Student: What surface does this antibody Fv cover on its target, the plasmid stabilization system protein ParE from Cytophagales?

The target sequence is MALNVIWTEEAKNSLSDIILYLEENWTEREIRKFFVRLEECVELIALNPQRAKDSLRKPNTKEFQHSVNTTIFYQYDEVNVVILKVWANAQNPDSL

The starting design is VH: EVQLVESGGGLVQPGGSLRLSCAASGFTSPFYADHWVRQAPGKGLEWVASIIPLVSTTYYADSVKGRFTISADTSKNTAYLQMNSLRAEDTAVYYCARSGLISEAANAFEYWGQGTLVTVSS VL: DIQMTQSPSSLSASVGDRVTITCRASQSIGNNLAWYQQKPGKAPKLLIYSASSLHSGVPSRFSGSRSGTDFTLTISSLQPEDFATYYCQQVSYSTSTFGQGTKVEIK

This is the structural model for those sequences.
């Protein structure tokens, strides 16, 4: 059974920053691919939140690889998945 | 079945304010943009504002910047257009529309409401 | 700002005619163009997305094409229900611009 998905304000803000970067550097098609993959990742996380690796950066936190340069950080319990941040590697702009 | 329903139109004097609502039903994905498009009597379509509710990112046409504010309440599945400092040239039917960020229709405005009339007149 | 110049502003045609409406973008927009049909008193209806892709439920007599920044909507055999105003739109999840519209009247 899929857990409820909650987006923190930090997660929303980090996603907004990625969108702004993509708007300046990439096509509408590439931006759509980013969101398609993001929805797929969130669905996979909600169905099986334990599958991703544990974060070395934060205790009690999972890392799910969205793409080569983009990682989703989350926590979960028996009811909820809490999306904490969507992180893009600043060294490589090709994250789609 | 998906649906968008506008409300809040009416008659208002120049300089006045009005708040439009766009209630959405039947949609399941959080990855969408909501749009306001207006059409003055006998005229063409003019894009007004857009919002990506998930991240609260907003965009405005130059003609309304500083006067109009688009917002959304995702818990009510409703987008809003707050219109301030209204002018006669703002008189139009206001449509809300929705595009899916993940839809194969790309960013095209796939879904439309039936519109709500705003009349700005002395 | 991207401007969309649509032509003609109006046209009259008979049932069965081939109708062509053009739209030109002031700069490259790739395939990020949509076409809409609007009948009097109704909301616009999406016909074509991504310049040439037919939206679900739209009759196959409608087609779209692109050559550089020039875009064309074609109705291969005009039907009585095709009396409407047609709009092109440069599409984006951010800013957007519509053409001024083309009114198609049945003779």
């Amino acid at each position: 059974m899929a857990l409820n998905v909650i987006w923190t304000e930090e997660a929303k803000n980090s996603l907004s920053d990625i969108i702004l970067y993509l708007e300046e550097n990439w096509t509408e098609r590439e931006i759509r691919k980013f969101f398609v993959r993001l929805e797929e990742c969130v669905e996979l996380i909600a169905l099986n939140p334990q599958r991703a690796k544990d974060s070395l950066r934060k205790p009690n936190t999972k890392e799910f690889q969205h793409s080569v340069n983009t990682t989703i950080f989350y926590q979960y319990d028996e009811v909820n998945v809490v999306i904490l941040k969507v992180w893009a590697n600043a060294q490589n702009p090709d994250s789609l | 079945e998906v649906q968008l329903v506008e409300s809040g139109g009416g008659l208002v004097q120049p300089g006045g304010s009005l708040r439009l609502s766009c209630a959405a039903s039947g949609f399941t994905s959080p990855f969408y943009a909501d749009h306001w498009v207006r059409q003055a009597p006998g005229k063409g379509l003019e894009w007004v504002a857009s919002i990506i509710p998930l991240v609260s990112t907003t965009y405005y046409a130059d003609s309304v910047k500083g006067r109009f504010t688009i917002s959304a309440d995702t818990s009510k599945n409703t987008a809003y257009l707050q219109m301030n400092s209204l002018r006669a040239e703002d008189t139009a039917v206001y449509y809300c529309a929705r595009s899916g960020l993940i839809s194969e229709a790309a960013n095209a405005f796939e879904y439309w409401g039936q519109g709500t009339l705003v009349t700005v007149s002395s | 700002d991207i401007q969309m110049t649509q032509s003609p502003s109006s046209l009259s045609a008979s049932v069965g005619d081939r109708v062509t409406i053009t739209c030109r973008a002031s700069q490259s927009i790739g395939n990020n163009l949509a076409w809409y049909q609007q009948k009097p008193g109704k909301a616009p209806k999406l016909l074509i997305y991504s310049a040439s892709s037919l939206h679900s439920g739209v009759p196959s007599r409608f087609s779209g094409s692109r050559s550089g920044t020039d875009f064309t909507l074609t109705i291969s055999s005009l039907q009585p229900e095709d009396f409407a105003t047609y709009y092109c739109q440069q599409v984006s999840y951010s800013t957007s611009t519509f053409g001024q519209g083309t009114k198609v009247e049945i003779k």

Tutor: It covers a mostly helical face. ParE's Trp7, Leu15, Ile19, Phe35 and Leu38 offer hydrophobic surface, alongside the acidic Glu23, Glu28 and Glu39. Binder residues carry a VH or VL label, and numbering runs sequentially along each chain. All structures and changes in binding here come from computation, not measurement.

Student: The first round is VH Ile102→His, in CDR-H3. The isoleucine lies against ParE's Phe35, Val36 and Glu39. What happens?

Tutor: Predicted affinity increases, and this becomes the current lead. Histidine keeps all three contacts and adds a hydrogen bond to Glu39. Its ring probably suits a spot where hydrophobic surface meets a carboxylate.

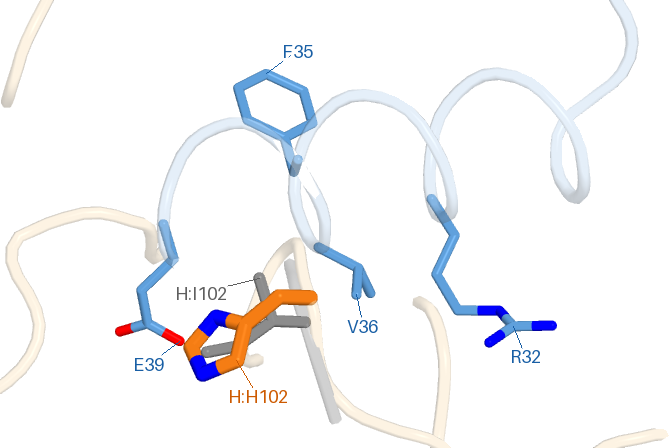
VH Ile102→His beside ParE's Arg32, Phe35, Val36 and Glu39, with the old side chain gray, the new one orange and target residues blue. In every panel, a dashed line is a polar contact in that particular model; the text goes by what most predictions agree on, which may be fewer bonds.

Student: Next door, VH Leu101 rests on the target's Phe35. What about VH Leu101→Asp?

Tutor: Predicted affinity is far lower, so leucine stays. No reliable binding arrangement emerges, but a charge against an aromatic ring would plausibly lose its water without gaining a partner.

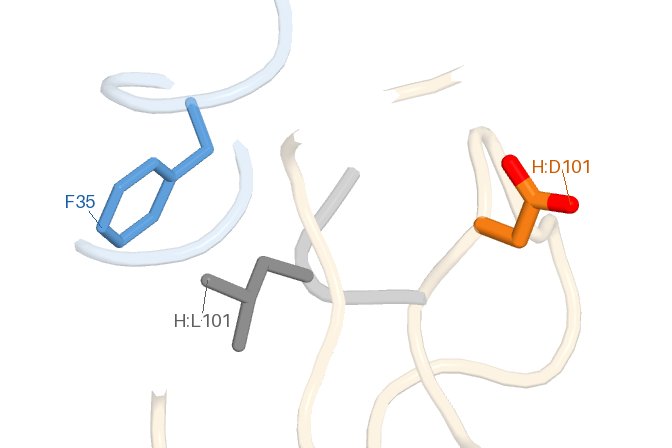
VH Leu101→Asp laid onto the earlier design's pose, beside ParE's Phe35.

Student: In CDR-L3, VL Tyr93 touches ParE's Glu23, Glu28 and Ile31. How does VL Tyr93→Leu fare?

Tutor: It gives higher predicted affinity and is carried forward. Leucine still touches Glu23 and Ile31, while the contact with Glu28 becomes a backbone hydrogen bond. The smaller side chain may let the loop settle into that bond.

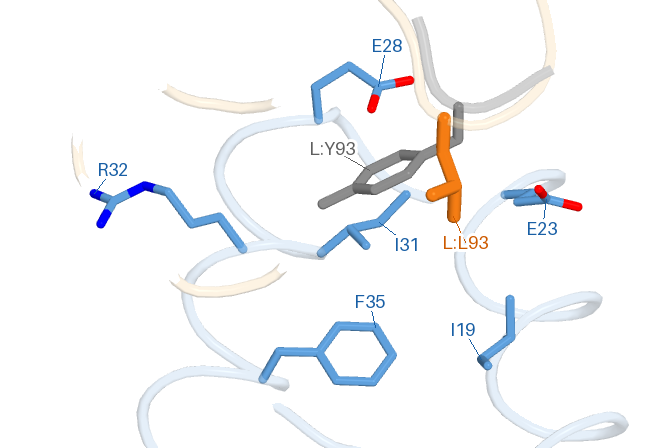
VL Tyr93→Leu among target residues including Glu23, Glu28 and Ile31.

Student: What does VH Leu101→Tyr do where the leucine meets ParE's Phe35?

Tutor: Predicted affinity decreases sharply, and the edit is dropped. The variant cannot be placed with confidence. Pairing two aromatic rings sounds attractive, but tyrosine may be too bulky or the wrong shape here.

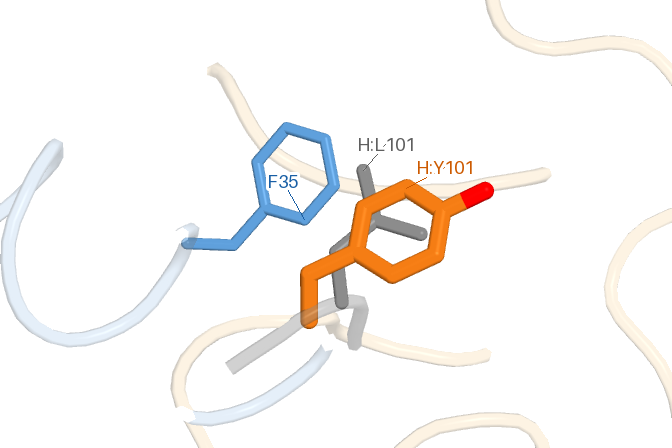
VH Leu101→Tyr next to the target's Phe35.

Student: VL Ser94, in CDR-L3, only grazes ParE's Glu23. What follows from VL Ser94→Asp?

Tutor: Predicted affinity is lower than for the current lead, which keeps its serine. The aspartate puts a negative charge close to Glu23, and the two likely repel each other.

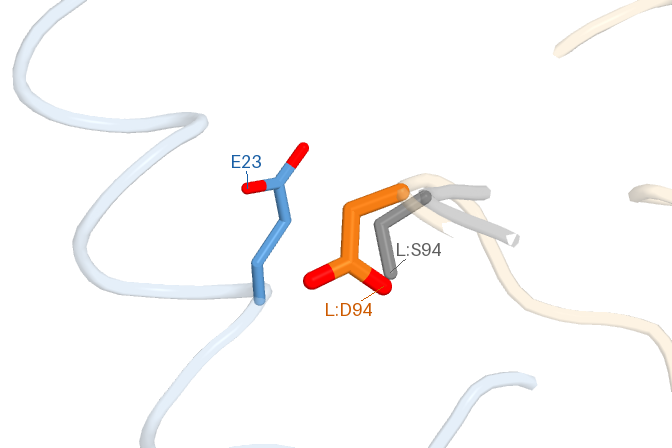
VL Ser94→Asp with ParE's Glu23.

Student: In CDR-H2, VH Thr57 forms a hydrogen bond with the target's Ser16. How does VH Thr57→Ile compare?

Tutor: Predicted affinity increases, so isoleucine joins the current lead. The hydrogen bond goes, but the side chain now nestles against ParE's Ser16, Ile19 and Leu20. Covering that largely nonpolar patch probably outweighs the lost bond. Elsewhere, VL Ser94 gains packing and a hydrogen bond with the target's Glu23, while VL Leu93 loses its contact there.

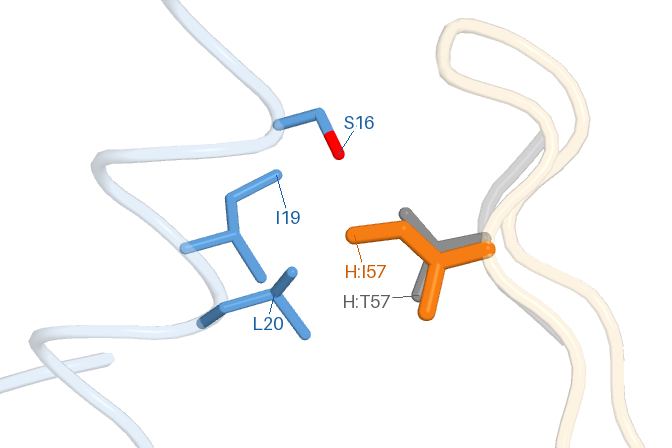
VH Thr57→Ile beside ParE's Ser16, Ile19 and Leu20.

Student: In the same loop, VH Leu54 sits against ParE's Trp7 and Leu15. What about VH Leu54→Arg?

Tutor: That brings a large decrease in predicted affinity and is set aside. There is no dependable model of the complex, though a long, charged side chain seems poorly matched to these hydrophobic partners.

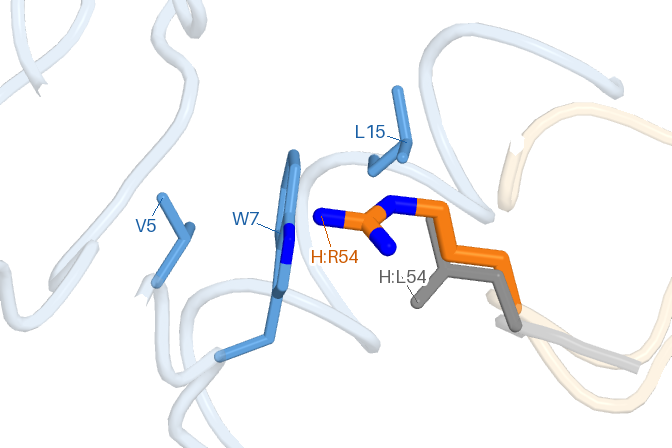
VH Leu54→Arg laid onto the earlier design's pose, near ParE's Val5, Trp7 and Leu15.

Student: Its neighbor VH Val55 contacts Lys12, Leu15, Ser16 and Ile19 along a target helix. What comes of VH Val55→Met?

Tutor: Predicted affinity is much lower, so valine remains. The binder adopts a different pose, with methionine against ParE's Leu38, Glu39 and Val42. This suggests that the longer side chain does not fit where valine sits.

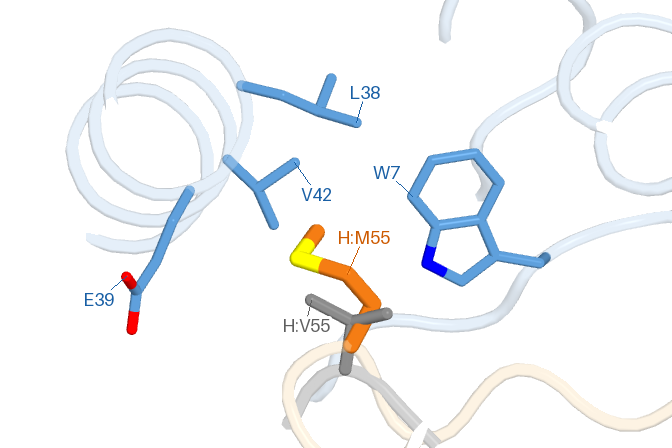
VH Val55→Met with the old binder laid onto the new pose, near ParE's Trp7, Leu38, Glu39 and Val42.

Student: This round is VH Leu101→Gln, again at the contact with the target's Phe35. How does it go?

Tutor: Predicted affinity decreases greatly, and the current lead stands. Glutamine still touches Phe35, but VH His102 no longer does. At ParE's Glu28, VL Ser92 gains a hydrogen bond and VL Asn32 loses its contact. Together with aspartate and tyrosine, this suggests that VH position 101 needs leucine's nonpolar character and moderate size.

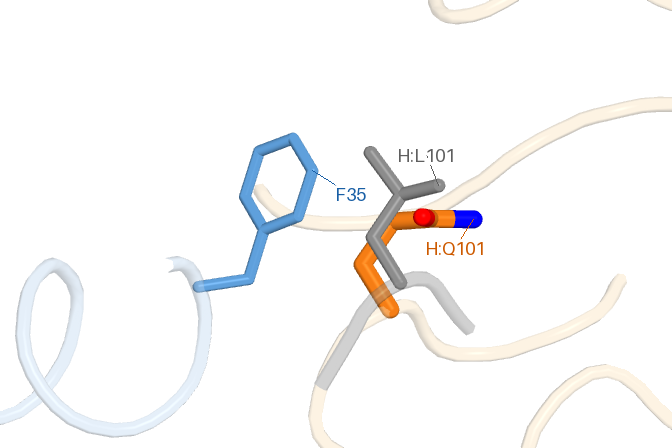
VH Leu101→Gln beside ParE's Phe35.

Student: And VH Leu54→Tyr, replacing the leucine that lies on ParE's Trp7 and Leu15?

Tutor: Predicted affinity is far lower, and the edit is not kept. The binding pose is too uncertain to read contacts from. Perhaps the larger, rigid ring cannot fit leucine's space.

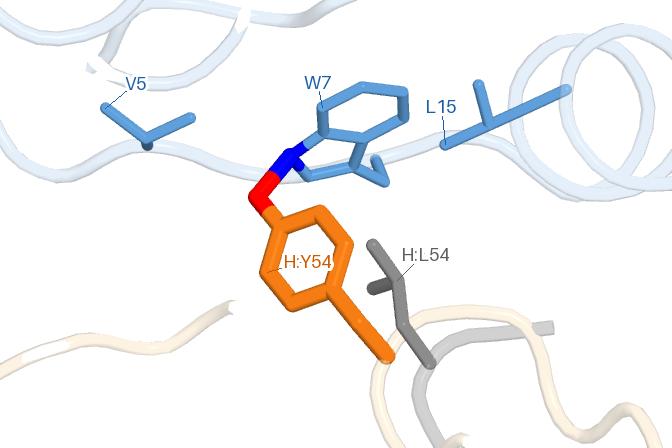
VH Leu54→Tyr with the target's Val5, Trp7 and Leu15.

Student: VH Glu104, in CDR-H3, makes a salt bridge with ParE's Arg32. What does VH Glu104→Asp do?

Tutor: Predicted affinity is about the same, and the current lead retains glutamate. Aspartate makes the same salt bridge, so the pairing appears to tolerate a shorter side chain.

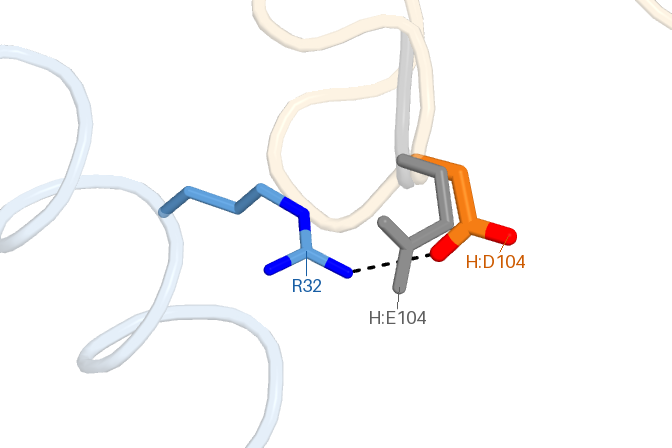
VH Glu104→Asp next to ParE's Arg32.

Student: What about VH Leu54→Glu, at the leucine's contact with the target's Trp7 and Leu15?

Tutor: Predicted affinity decreases steeply, so leucine stays. Glutamate only brushes Trp7, and the pose shifts. VH Val55 loses ParE's Lys12, Ser16 and Ile19, while VH Ile57 picks up Leu15. A charge on this hydrophobic patch seems to unseat the loop.

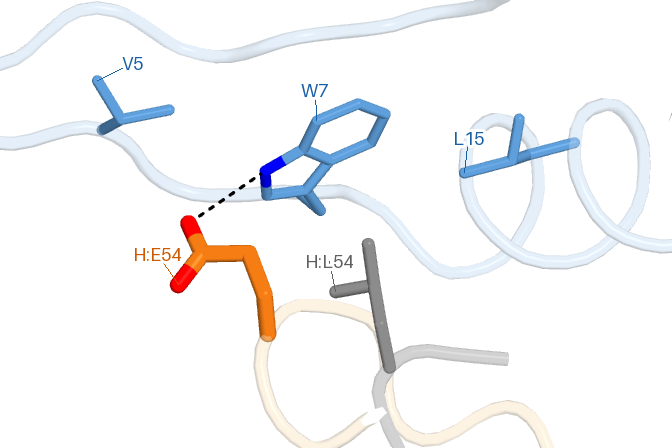
VH Leu54→Glu near ParE's Val5, Trp7 and Leu15.

Student: Then comes VH Val55→Trp, where valine touches ParE's Lys12, Leu15, Ser16 and Ile19. What is the result?

Tutor: Much lower predicted affinity leaves the current lead unchanged. No trustworthy pose is found. As with methionine, the likely trouble is too much bulk against the helix.

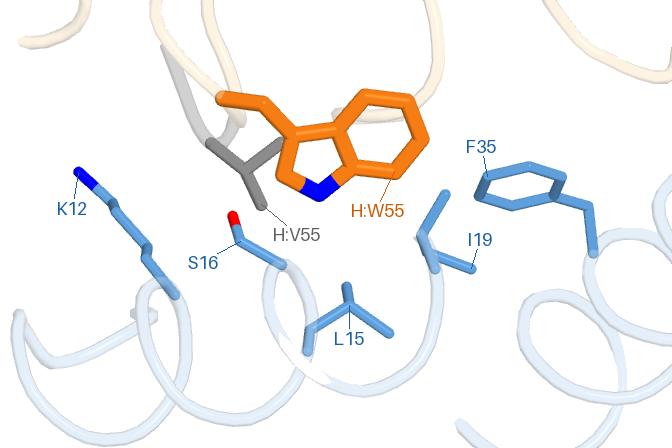
VH Val55→Trp among ParE's Lys12, Leu15, Ser16, Ile19 and Phe35.

Student: How does VH Leu54→Val fare, given leucine's contacts with the target's Trp7 and Leu15?

Tutor: Predicted affinity is far lower here too, and valine is not adopted. It reaches Trp7 but not Leu15. VL Ser94 also loses its hydrogen bond and packing with ParE's Glu23, which VL Leu93 touches again. Being hydrophobic is apparently not enough: all four replacements point to a need for leucine's reach and shape as well.

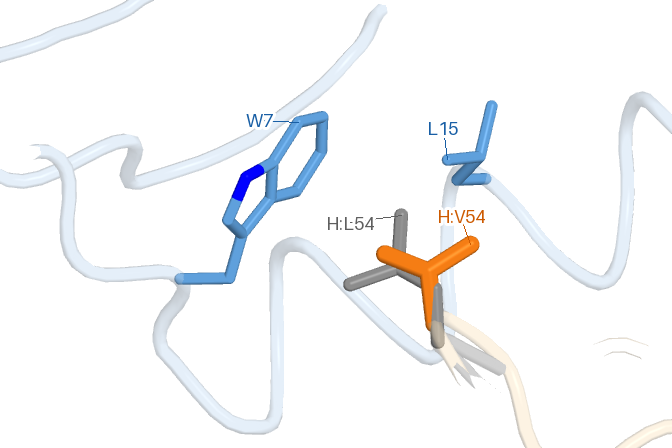
VH Leu54→Val beside ParE's Trp7 and Leu15.

Student: VH Ile57 covers the target's Ser16, Ile19 and Leu20. What happens with VH Ile57→Trp?

Tutor: There is a large decrease in predicted affinity, so isoleucine remains. The complex cannot be modelled confidently. The site may welcome a nonpolar group somewhat larger than threonine yet lack room for an indole.

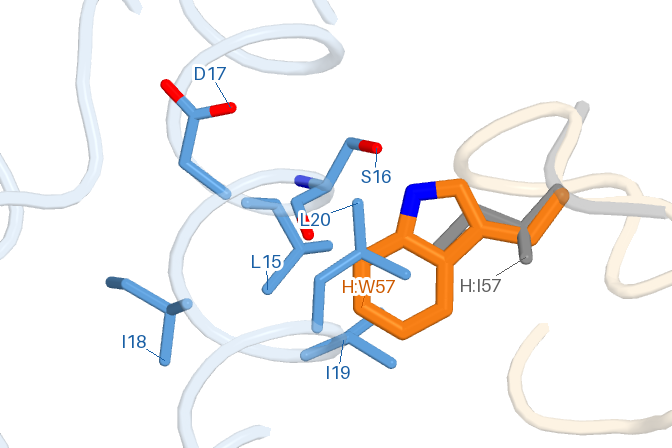
VH Ile57→Trp laid onto the earlier design's pose, along ParE's Leu15 through Leu20.

Student: What about VH Glu104→Leu, at the glutamate paired with ParE's Arg32?

Tutor: Predicted affinity decreases sharply, and glutamate is kept. Leucine hardly contacts Arg32. VH Ile57 also loses the target's Leu20, and VL Ser94 loses its hydrogen bond and packing with Glu23. Since aspartate is tolerated, the negative charge is probably what matters.

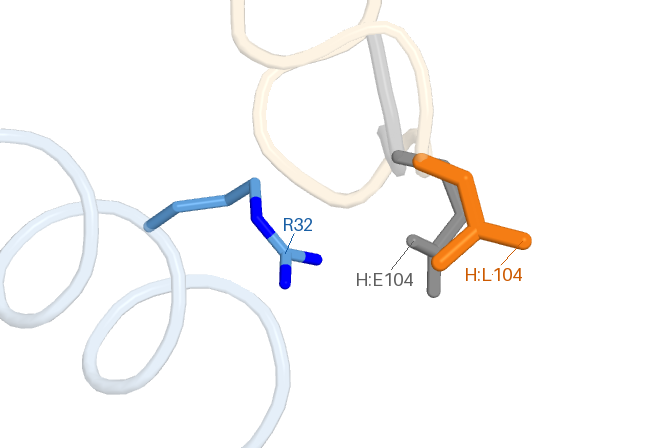
VH Glu104→Leu with the target's Arg32.

Student: VH Asn107, in CDR-H3, forms a hydrogen bond with ParE's Glu28. How does VH Asn107→Pro compare?

Tutor: Predicted affinity is higher, and proline enters the current lead. It rests against Glu28 without the hydrogen bond. That exchange alone does not explain the gain, though proline may steady the loop in its bound shape.

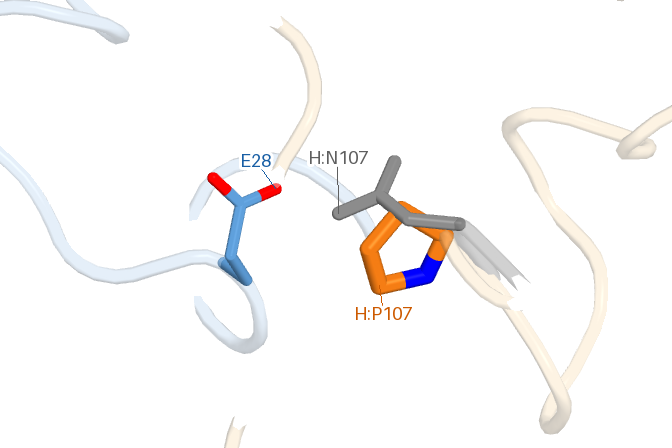
VH Asn107→Pro beside ParE's Glu28.

Student: Which design comes out best overall?

Tutor: The one carrying VH Thr57→Ile + VH Ile102→His + VH Asn107→Pro + VL Tyr93→Leu. Its predicted affinity is far higher than the starting design's, and its interface is modelled with confidence.

Its sequence is VH: EVQLVESGGGLVQPGGSLRLSCAASGFTSPFYADHWVRQAPGKGLEWVASIIPLVSITYYADSVKGRFTISADTSKNTAYLQMNSLRAEDTAVYYCARSGLHSEAAPAFEYWGQGTLVTVSS VL: DIQMTQSPSSLSASVGDRVTITCRASQSIGNNLAWYQQKPGKAPKLLIYSASSLHSGVPSRFSGSRSGTDFTLTISSLQPEDFATYYCQQVSLSTSTFGQGTKVEIK

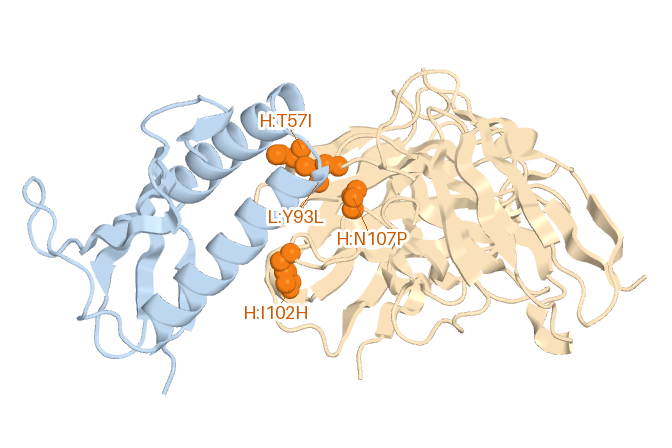
The whole final complex, with ParE pale blue, the binder pale orange and the side chains that differ from the start as orange spheres.

Student: So what does this target want from a binder?

Tutor: The predictions favor closely sized aliphatic side chains on its hydrophobic surface: VH Leu54 on ParE's Trp7, VH Val55 and VH Ile57 along the helix around Ile19, and VH Leu101 on Phe35. VH Phe31, untested by any edit, adds an aromatic contact spanning the target's Trp7, Phe35, Leu38 and Glu39.

Around ParE's glutamates, they favor uncharged residues that pack or form hydrogen bonds. VH His102 does both at Glu39, while VH Pro107 lies against Glu28 and VL Leu93 makes a backbone hydrogen bond to it. The unedited VH Ser29 and VH Tyr59 bond to Glu39 and Glu23, respectively. An acidic residue is preferred at VH position 104, although its salt bridge to the target's Arg32 is not among the final model's contacts, where VH Ala106 touches that arginine.

The predictions argue against charged or polar groups on the hydrophobic patches, extra bulk at VH positions 54, 55, 57 and 101, a shorter side chain at VH position 54, and a negative charge beside ParE's Glu23.